# Mutating an antibody against a bacterial cupin

Our target was a bacterial protein containing a cupin type-2 domain. Its binding site combined stretches of beta strand with neighbouring loops, presenting acidic and aromatic side chains alongside exposed backbone.

The target sequence: MTQNLFELPELPLDEELTTVLAGNGTVRVERIVSTGQTSGWYDQEEAEFVALLQGEAELAWSDGGVTRLQEGDTLTIPPHRRHQVSFTSVRPPCVWLCVFWRQGQSDKGATPDD

The starting binder, an antibody Fv: VH: QVQLQESGPGLVKPSETLSLTCTVSGFSVNRYYWHWVRQAPGKGLEWLGVITHKQTTYYNTPFTSRLTISVDTSKNQFSLKLSSVTAADTAVYYCARQERVYLDHWGQGTLVTVSS VL: EIVLTQSPDFQSVTPKEKVTITCRASQSVISNLHWYQQKPDQSPKLLIKHAAFRESGIPSRFSGSGSGTDFTLTINSLEAEDAATYYCQQSRDKRWTFGQGTKLEIK

Modelled complex:
């Protein structure tokens, strides 16, 4: 059975909607739908590959930088790179494809510097 | 390291206001969503509410008329006030940090007893 | 309000046993269901996020599954330190709820 990422629930959404599409315990694949919502700050343990499939959005970084995303843009966010979704478009809604993975055992017993 | 510590009176009289403060270290209080969760003796966890990074609040429905959650950025704290308390409000009160859509850091909890 | 109902409320367990705990939601939460462990006299601790994804530092004997309304937490080879109360939590909407809890005690 195939699924279409652009088949959306009734809009607008009260809050961002996350659907887990696939995974195996080490990797998680999500569709995220946003309709103008922004987020608080994230400091996540997983690395994240982000693809904005529809809409426009912005990410703010803790160093003051901003990354603007248009339809079709991708980026990879390293673990613990602090960021915020600071803008999402309403018309059209944002449709995100996000892939999360943990860096394995490189963090076990590691020093916190560098 | 993010650390959360609840503080406030352990005993509150019926009809008065329960007031608790959560002191946050390791992260700025104005960058995250912060929750209060309570647990009556021998019972399960009860979600009370959240304050967002924009200081917008959402409260569990039974508490909307009595609950206030607020932030003090100068002290890096957030607070809970629950008015008109009864013995049913006796519980351990937890503060917690939201990461994405779950609570990844919790305070140790503080028991508040409502009694004459 | 989305109600989460756990089963069983209580279970006496033996070390090395496989233990299964369920959580049923009154309406679909899709995959927005998370599990917490609370050991006696301790704060809750995040265990599993988004139904199946272990938090960092959680032993591999813990696993989760499910989607929609029916979710399962499994401990594949129970250890004595796993005696605790387990709670599910949904984040499908802004008003979160917890299940009533499942307490595991060592026989």
């Amino acid at each position: 059975m195939t699924q279409n990422l652009f088949e959306l629930p009734e809009l607008p959404l009260d809050e961002e909607l996350t659907t887990v599409l696939a995974g195996n315990g080490t990797v998680r694949v999500e569709r995220i739908v946003s309709t103008g919502q922004t987020s608080g700050w994230y400091d996540q343990e997983e690395a994240e590959f982000v693809a904005l499939l529809q809409g426009e959005a912005e990410l703010a970084w803790s160093d003051g930088g901003v990354t603007r995303l248009q339809e079709g843009d991708t980026l990879t966010i390293p673990p613990h790179r602090r960021h915020q979704v600071s803008f999402t478009s309403v018309r059209p809604p944002c449709v995100w494809l996000c892939v999360f993975w943990r860096q394995g055992q490189s963090d076990k017993g590691a020093t916190p510097d560098d | 390291q993010v650390q959360l510590q609840e503080s406030g009176p352990g005993l509150v009289k019926p009809s008065e206001t329960l007031s608790l403060t959560c002191t946050v270290s390791g992260f700025s209080v104005n960058r995250y969503y912060w929750h209060w969760v309570r647990q009556a003796p021998g019972k399960g966890l009860e979600w009370l509410g959240v304050i967002t990074h924009k200081q917008t609040t959402y409260y569990n429905t039974p508490f909307t008329s009595r609950l206030t959650i607020s932030v003090d950025t100068s002290k890096n704290q957030f607070s809970l006030k629950l008015s008109s308390v009864t013995a049913a409000d006796t519980a351990v009160y937890y503060c917690a940090r939201q990461e994405r859509v779950y609570l990844d850091h919790w305070g140790q909890g503080t028991l508040v007893t409502v009694s004459s | 309000e989305i109600v989460l109902t756990q089963s069983p409320d209580f279970q006496s367990v033996t070390p090395k046993e496989k233990v299964t705990i369920t959580c049923r939601a009154s309406q679909s939460v899709i995959s927005n269901l998370h599990w917490y462990q609370q050991k006696p006299d301790q704060s809750p601790k995040l265990l599993i996020k988004h139904a199946a994804f272990r938090e960092s530092g959680i032993p591999s004997r813990f696993s989760g599954s499910g989607s929609g309304t029916d979710f399962t937490l499994t401990i594949n080879s129970l250890e004595a330190e796993d005696a605790a109360t387990y709670y599910c939590q949904q984040s499908r909407d802004k008003r979160w709820t917890f299940g009533q809890g499942t307490k595991l005690e060592i026989k």

All the structures and effects you will meet came from computation, not from experiment. The prefixes H: and L: mark the antibody's heavy and light chains, and residues without a prefix belong to the target. Numbering runs sequentially along each chain and follows no antibody scheme. Each variant was made from the running best and compared with it.

## H:histidine 53 to leucine

We began in CDR-H2, where H:His53 lay against Ser39 and Gly40 and hydrogen-bonded to the Ser39 backbone. The leucine variant was predicted to bind worse. It gave no reliable structure, but leucine cannot form side-chain hydrogen bonds, a plausible handicap beside exposed backbone.

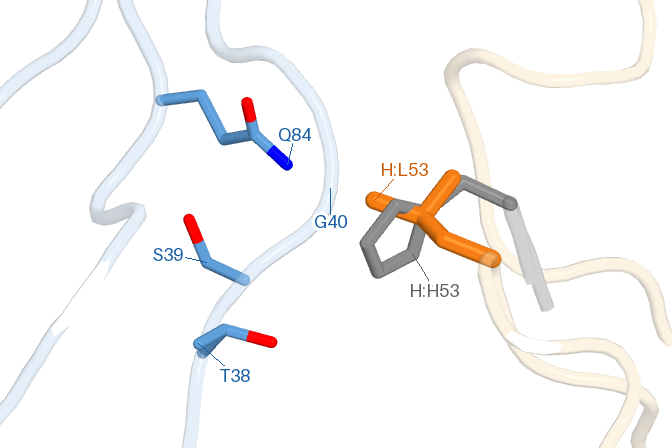
H:histidine 53 to leucine near Ser39 and Gly40, with the old side chain gray, the new one orange and target residues blue. In every panel, a dashed line is a polar contact in that particular model; the text follows the consensus of the predictions, so the two can differ.

## H:arginine 100 to aspartate

From CDR-H3, H:Arg100 reached along Tyr42 and Phe100, hydrogen-bonded to Gln44 and formed a salt bridge with Glu48. With aspartate, computed binding went down sharply. The complex could not be modelled with confidence. Presumably the short acid both lacked arginine's reach and brought the opposite charge toward Glu48.

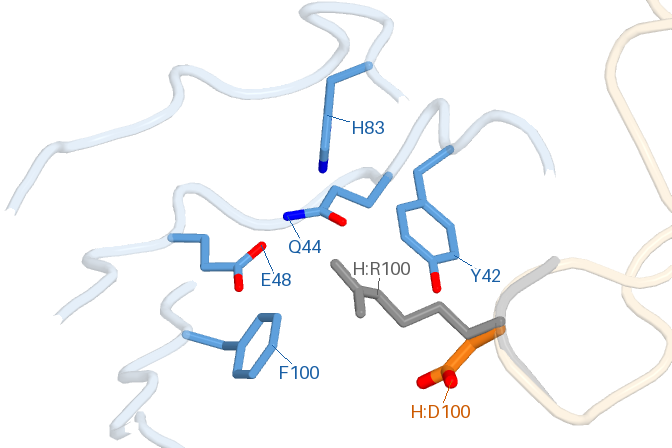
H:arginine 100 to aspartate, overlaid on the earlier pose, with Tyr42, Gln44, Glu48 and Phe100.

## L:asparagine 32 to tyrosine

Over in CDR-L1, L:Asn32 made a hydrogen bond to the backbone of Thr18. Tyrosine was far superior by the score, and this variant became the running best.

The new residue kept that bond and also rested against Leu17 and Thr18. Its ring probably helped here by covering the strand while its hydroxyl satisfied the backbone. Contacts shifted elsewhere too: H:Tyr32 gained a bond to the Trp41 backbone, while L:Lys49 lost its salt bridge with Glu45.

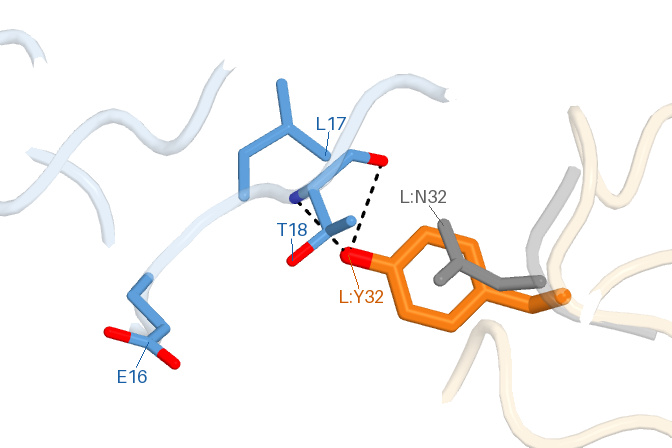
L:asparagine 32 to tyrosine beside Glu16, Leu17 and Thr18.

## H:asparagine 30 to glycine, L:tyrosine 32 to histidine, L:arginine 54 to leucine, L:arginine 95 to serine

This variant replaced the new tyrosine along with L:Arg54, which touched Gly25 and bonded through its backbone to Gly25 and Arg102. Neither H:Asn30 nor L:Arg95 had a stable partner on the target.

The predicted effect was strongly negative, and no dependable pose emerged. Histidine may have been too short to stand in for tyrosine, but we could not separate the mutations.

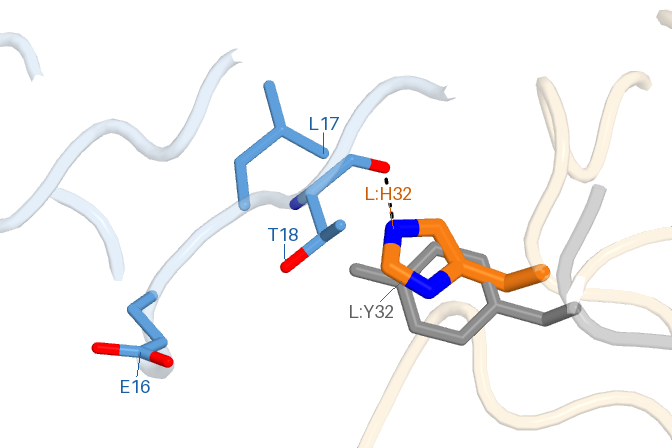
L:tyrosine 32 to histidine beside Leu17 and Thr18.

## H:arginine 100 to tyrosine, H:aspartate 104 to serine, L:serine 31 to asparagine, L:alanine 52 to glutamate

Here H:Arg100, the partner of Glu48, changed again. L:Ser31 had rested on Val20, L:Ala52 had grazed Asn24 and Gly25, and H:Asp104 had made no lasting contact.

This combination was predicted to bind much worse, and its placement was uncertain. Losing the salt bridge would fit the earlier aspartate result, though the other mutations may have contributed.

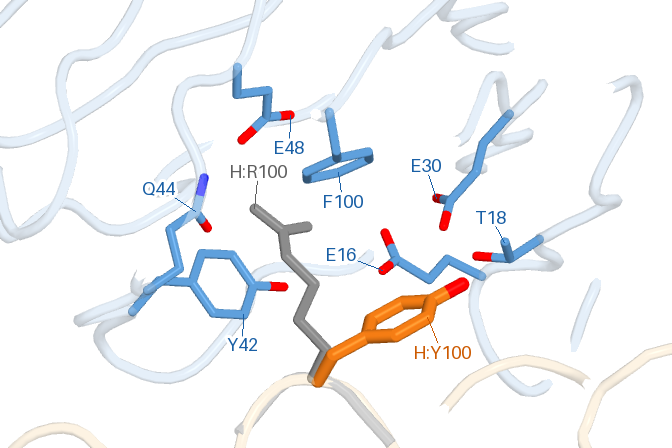
H:arginine 100 to tyrosine, overlaid on the earlier pose, with Tyr42, Gln44, Glu48 and Phe100.

## H:phenylalanine 27 to glutamine, H:tyrosine 32 to asparagine, H:arginine 97 to tyrosine, H:glutamate 99 to lysine

These residues all faced one target loop. H:Phe27 touched Trp41, Asp43 and nearby Arg82, H:Tyr32 covered Gly40 through Tyr42, and H:Arg97 brushed Asp43. H:Glu99 lay along Tyr42 through Gln44, bonding to the Asp43 backbone.

Computed binding fell steeply, leaving no trustworthy structure. Removing aromatic cover while reversing a charge probably disrupted the fit to this loop.

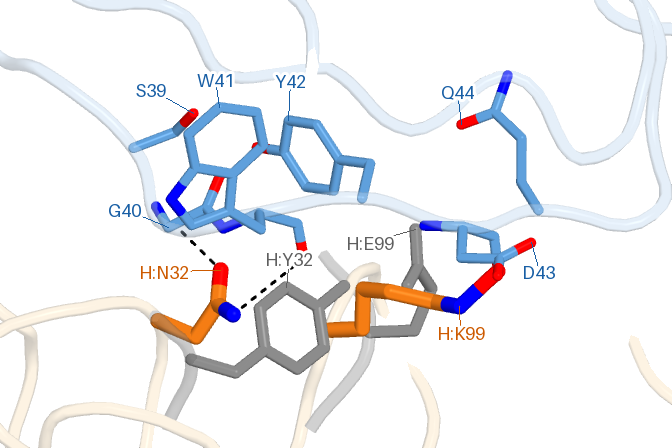
H:glutamate 99 to lysine and H:tyrosine 32 to asparagine along Ser39 through Gln44.

## H:tyrosine 32 to aspartate

Next H:Tyr32 changed alone. Besides covering Gly40, Trp41 and Tyr42, it had hydrogen-bonded to the Trp41 backbone. Aspartate proved far inferior by the score. No pose was convincing, but a small acid seemed a poor substitute for a ring beside an already acidic loop.

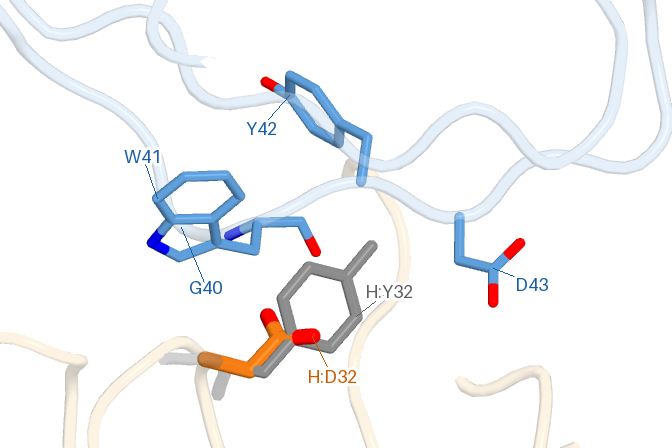
H:tyrosine 32 to aspartate with Gly40, Trp41, Tyr42 and Asp43.

## H:arginine 31 to glycine

Next door, H:Arg31 leaned on Trp41, and their backbones shared a hydrogen bond. With glycine, computed binding went up, giving us a new running best.

The backbone bond survived without the side chain, although some neighbouring contacts disappeared, including the bond from H:Tyr32 to Trp41. Those changes did not explain the gain; perhaps glycine let the loop settle with less strain.

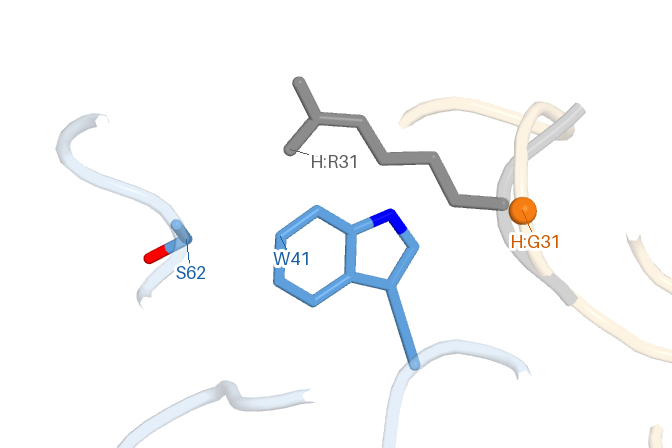
H:arginine 31 to glycine near Trp41 and Ser62.

## L:tyrosine 32 to asparagine, L:arginine 54 to leucine, L:aspartate 93 to asparagine, L:lysine 94 to arginine

L:Tyr32 still covered Leu17 and Thr18, while L:Arg54 held Gly25 and sat close to the similarly charged Arg102. L:Lys94 formed a salt bridge with Glu15, and L:Asp93 had no regular contact.

Computed binding was essentially unchanged, so the running best stayed. L:Asn32 kept only the Thr18 backbone bond, L:Leu54 preserved the backbone bonds without the repulsive charge, and L:Asn93 grazed Glu15. L:Arg94 retained the salt bridge and added hydrogen bonds with Asp14 and Glu15. Gains there may have offset the missing tyrosine ring.

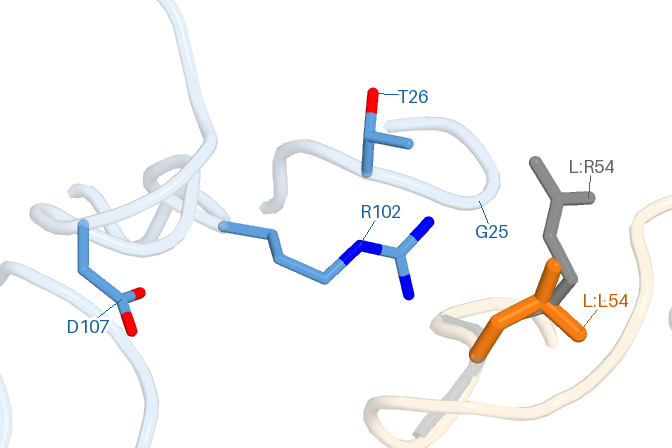
L:arginine 54 to leucine near Gly25, Thr26 and Arg102.

## H:serine 28 to glutamate, H:tyrosine 33 to aspartate, H:valine 101 to histidine, L:lysine 94 to arginine

Of these residues, only L:Lys94 was firmly engaged, with Glu15. H:Tyr33 skimmed Gly40, and H:Ser28 and H:Val101 made no consistent contact. The predicted effect was positive, and all four mutations entered the running best.

L:Arg94 kept the salt bridge, H:His101 just reached Thr18, and neither new acid found a steady partner. Meanwhile H:His53 moved its hydrogen bond from the Ser39 backbone to that of Gly40. These modest changes singled out no cause.

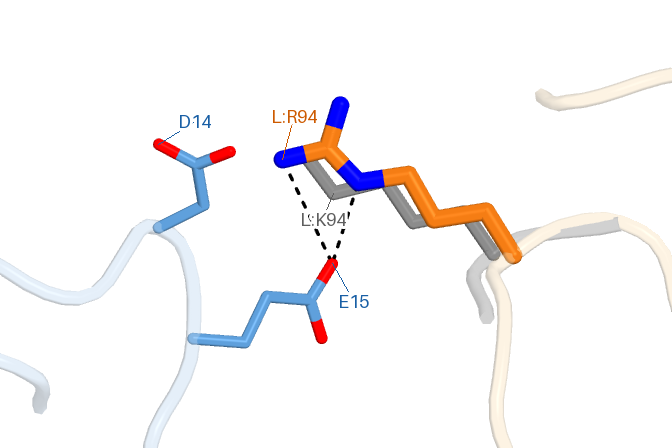
L:lysine 94 to arginine beside Asp14 and Glu15.

## H:glycine 31 to arginine, L:tyrosine 32 to phenylalanine, L:arginine 54 to leucine, L:aspartate 93 to asparagine

Beforehand, hydrogen bonds linked H:Gly31 to Trp41, L:Tyr32 to Thr18, and L:Arg54 to Gly25 and Arg102, while L:Asp93 remained unengaged. By the score, this variant was greatly inferior.

H:Arg31 leaned on Trp41 again, but L:Phe32 lost the Thr18 bond and the Leu17 contact, and L:Leu54 kept only the Gly25 backbone bond. The missing hydroxyl and the reversal of the favorable glycine mutation were both reasonable suspects.

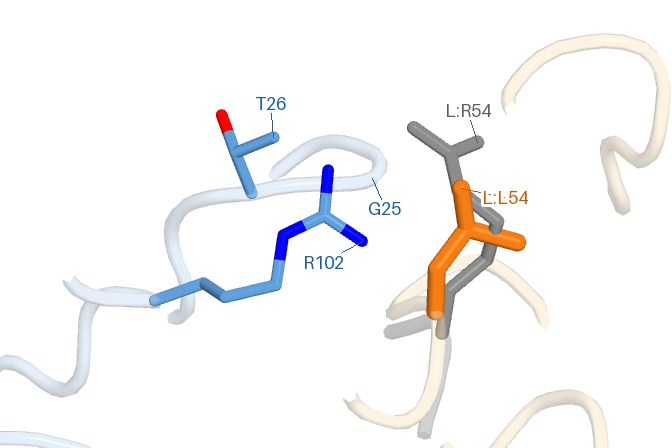
L:arginine 54 to leucine with Gly25, Thr26 and Arg102.

## L:isoleucine 30 to leucine

L:Ile30 made only glancing contact with Leu17, Thr18 and Thr19. The predicted effect of leucine was neutral, and it was not kept. It merely brushed Leu17, suggesting that side-chain branching mattered little at this edge.

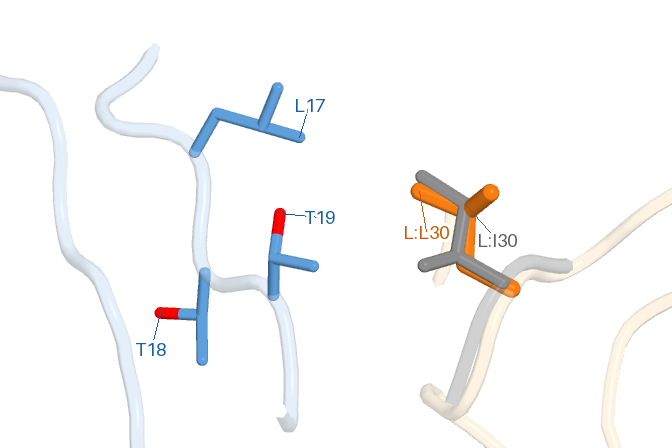
L:isoleucine 30 to leucine near Leu17, Thr18 and Thr19.

## H:glutamate 99 to asparagine, L:lysine 49 to arginine, L:phenylalanine 53 to valine, L:arginine 54 to lysine

H:Glu99 lay along Tyr42 through Gln44, and the framework residue L:Lys49 paired with Glu46. L:Phe53 spread across Thr26, Val27, Arg28 and Glu46, next to L:Arg54 on Gly25 and Arg102.

Computed binding dropped a long way. H:Asn99 retained only the Asp43 backbone bond, L:Val53 reached only Arg28, and L:Lys54 let go of Gly25. L:Arg49 kept the salt bridge but approached the positive Arg28 and Arg102. Thinner packing and added repulsion probably acted together.

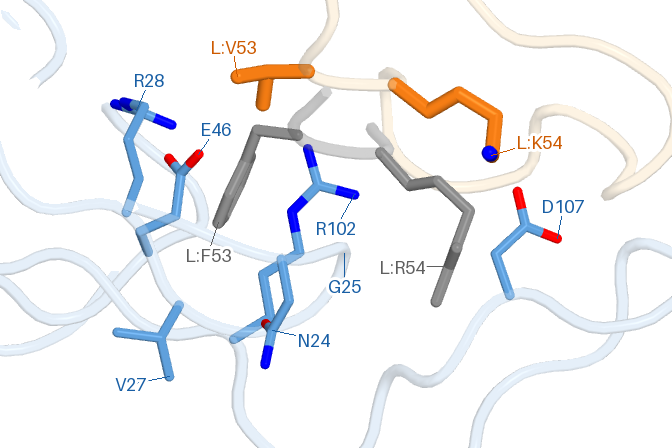
L:phenylalanine 53 to valine and L:arginine 54 to lysine near Gly25, Val27, Arg28, Glu46 and Arg102.

## H:glutamate 99 to histidine

This time H:Glu99, with its Asp43 backbone bond and its packing along Tyr42 through Gln44, was mutated alone. The variant was predicted to bind far worse.

Histidine preserved those contacts, so they offered no explanation. Farther away, L:His50 lost Arg28 and L:Phe53 lost Thr26 and Val27. The altered shape or charge may have shifted how the whole antibody sat.

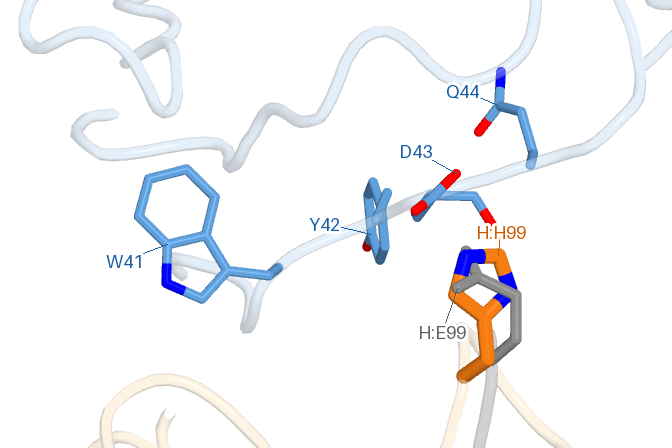
H:glutamate 99 to histidine against Tyr42, Asp43 and Gln44.

## H:threonine 56 to asparagine, H:histidine 101 to asparagine, L:isoleucine 30 to leucine, L:arginine 54 to proline

H:Thr56 had no steady partner, H:His101 and L:Ile30 lightly touched the strand around Thr18, and L:Arg54 bonded through its backbone to Gly25 and Arg102. Together the mutations had a negative predicted effect.

Proline, which lacks a backbone amide hydrogen, lost the Gly25 bond while keeping the one to Arg102. That was a plausible cause, since the other mutated positions changed their contacts little, although packing also shifted elsewhere.

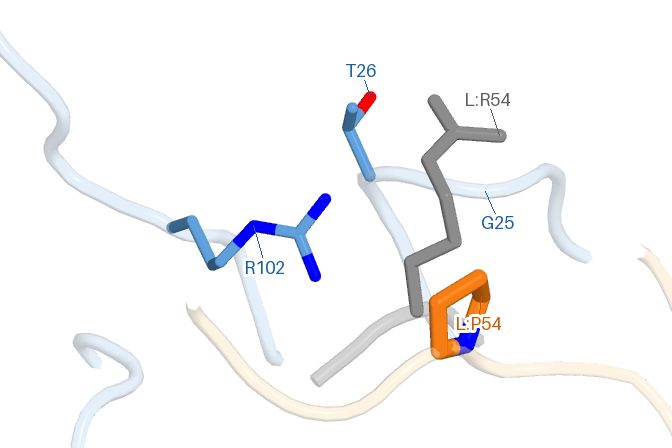
L:arginine 54 to proline beside Gly25, Thr26 and Arg102.

## H:glutamate 28 to aspartate

H:Glu28 had no persistent contact with the target. Shortening it left computed binding about level, and glutamate stayed. Aspartate found no partner either, so the length of this acid apparently mattered little.

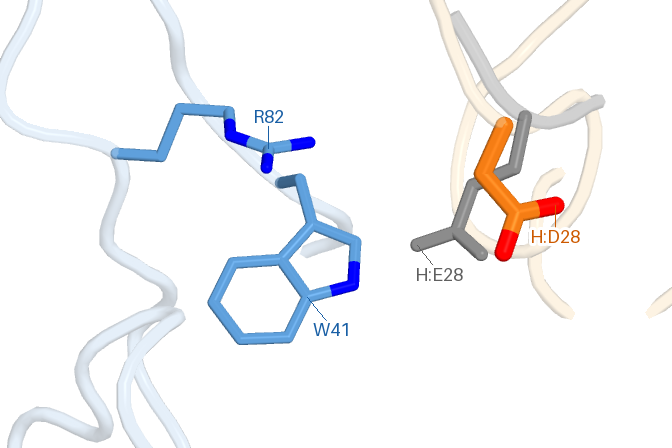
H:glutamate 28 to aspartate with Trp41 and Arg82.

## L:alanine 52 to serine

L:Ala52 sat just within reach of Asn24 and Gly25. The serine variant was predicted to bind about equally well and was not carried forward. Its contact remained faint, and new hydrogen bonds elsewhere, from H:Tyr32 to Arg82 and H:Lys54 to Thr38, brought no evident benefit.

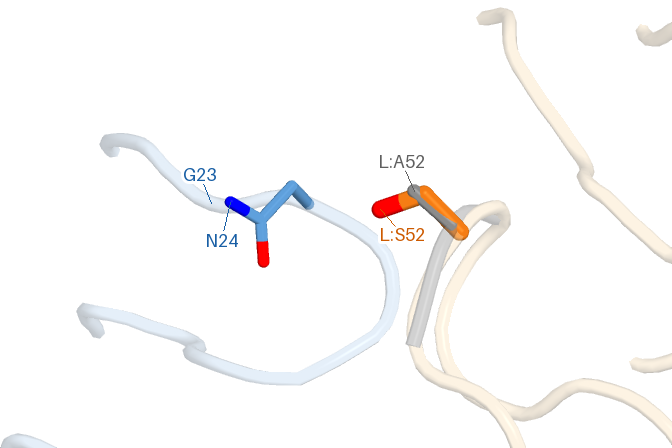
L:alanine 52 to serine near Gly23 and Asn24.

## L:tyrosine 32 to phenylalanine

This mutation removed just the hydroxyl from L:Tyr32, which covered Leu17 and Thr18 and bonded to the Thr18 backbone. Computed binding went down by a wide margin.

Phenylalanine still touched Thr18 but lost both the bond and Leu17. The hydroxyl therefore seemed to supply a polar anchor that also held the ring in place.

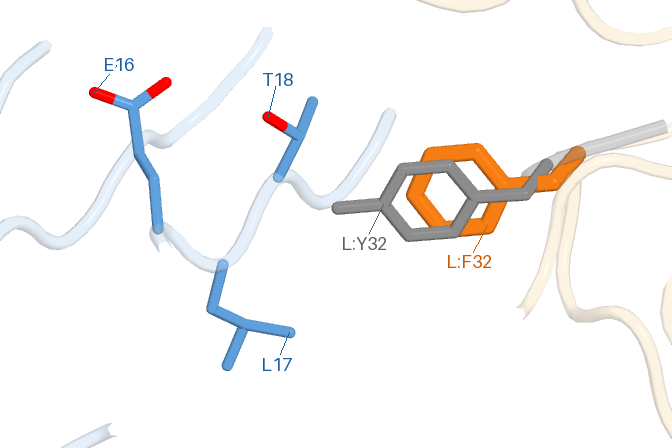
L:tyrosine 32 to phenylalanine beside Leu17 and Thr18.

## What this target wants from a binder

The best design overall was far superior to the start by the score, with a confidently modelled interface. Its light chain carried L:asparagine 32 to tyrosine and L:lysine 94 to arginine. Its heavy chain carried H:serine 28 to glutamate, H:arginine 31 to glycine, H:tyrosine 33 to aspartate and H:valine 101 to histidine.

Its sequence: VH: QVQLQESGPGLVKPSETLSLTCTVSGFEVNGYDWHWVRQAPGKGLEWLGVITHKQTTYYNTPFTSRLTISVDTSKNQFSLKLSSVTAADTAVYYCARQERHYLDHWGQGTLVTVSS VL: EIVLTQSPDFQSVTPKEKVTITCRASQSVISYLHWYQQKPDQSPKLLIKHAAFRESGIPSRFSGSGSGTDFTLTINSLEAEDAATYYCQQSRDRRWTFGQGTKLEIK

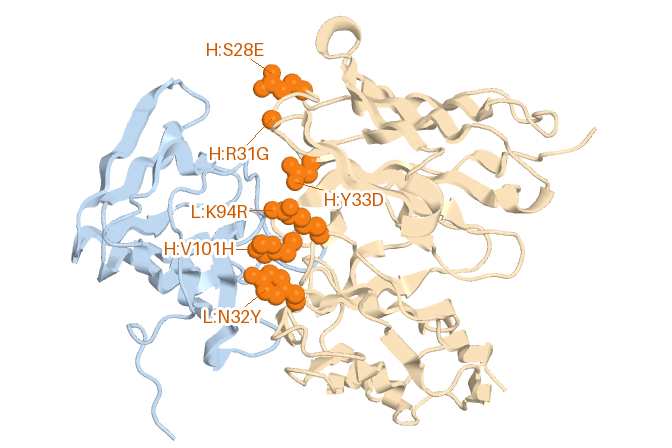
The final complex, with the target pale blue, the binder pale orange and side chains that differ from the start as orange spheres.

So what should you take away? The predictions favored side chains that combined packing with a polar anchor. The clearest were L:Tyr32 on Leu17 and Thr18, the long, positive H:Arg100 reaching past Tyr42 and Phe100 to Glu48, and H:Glu99 along the Asp43 backbone. Around Gly40 and Trp41, they preferred an aromatic H:Tyr32, a hydrogen-bonding H:His53 and a minimal H:Gly31.

With less certainty, because these positions changed only in groups, they favored a broad ring at L:Phe53, a backbone amide at L:Arg54 free to bond with Gly25, and a positive residue such as L:Arg94 facing Glu15.

Conservative swaps at the rim made little computed difference. What the predictions argued against was putting a short acid in place of H:Arg100 or H:Tyr32, replacing H:Glu99, or stripping the hydroxyl from L:Tyr32.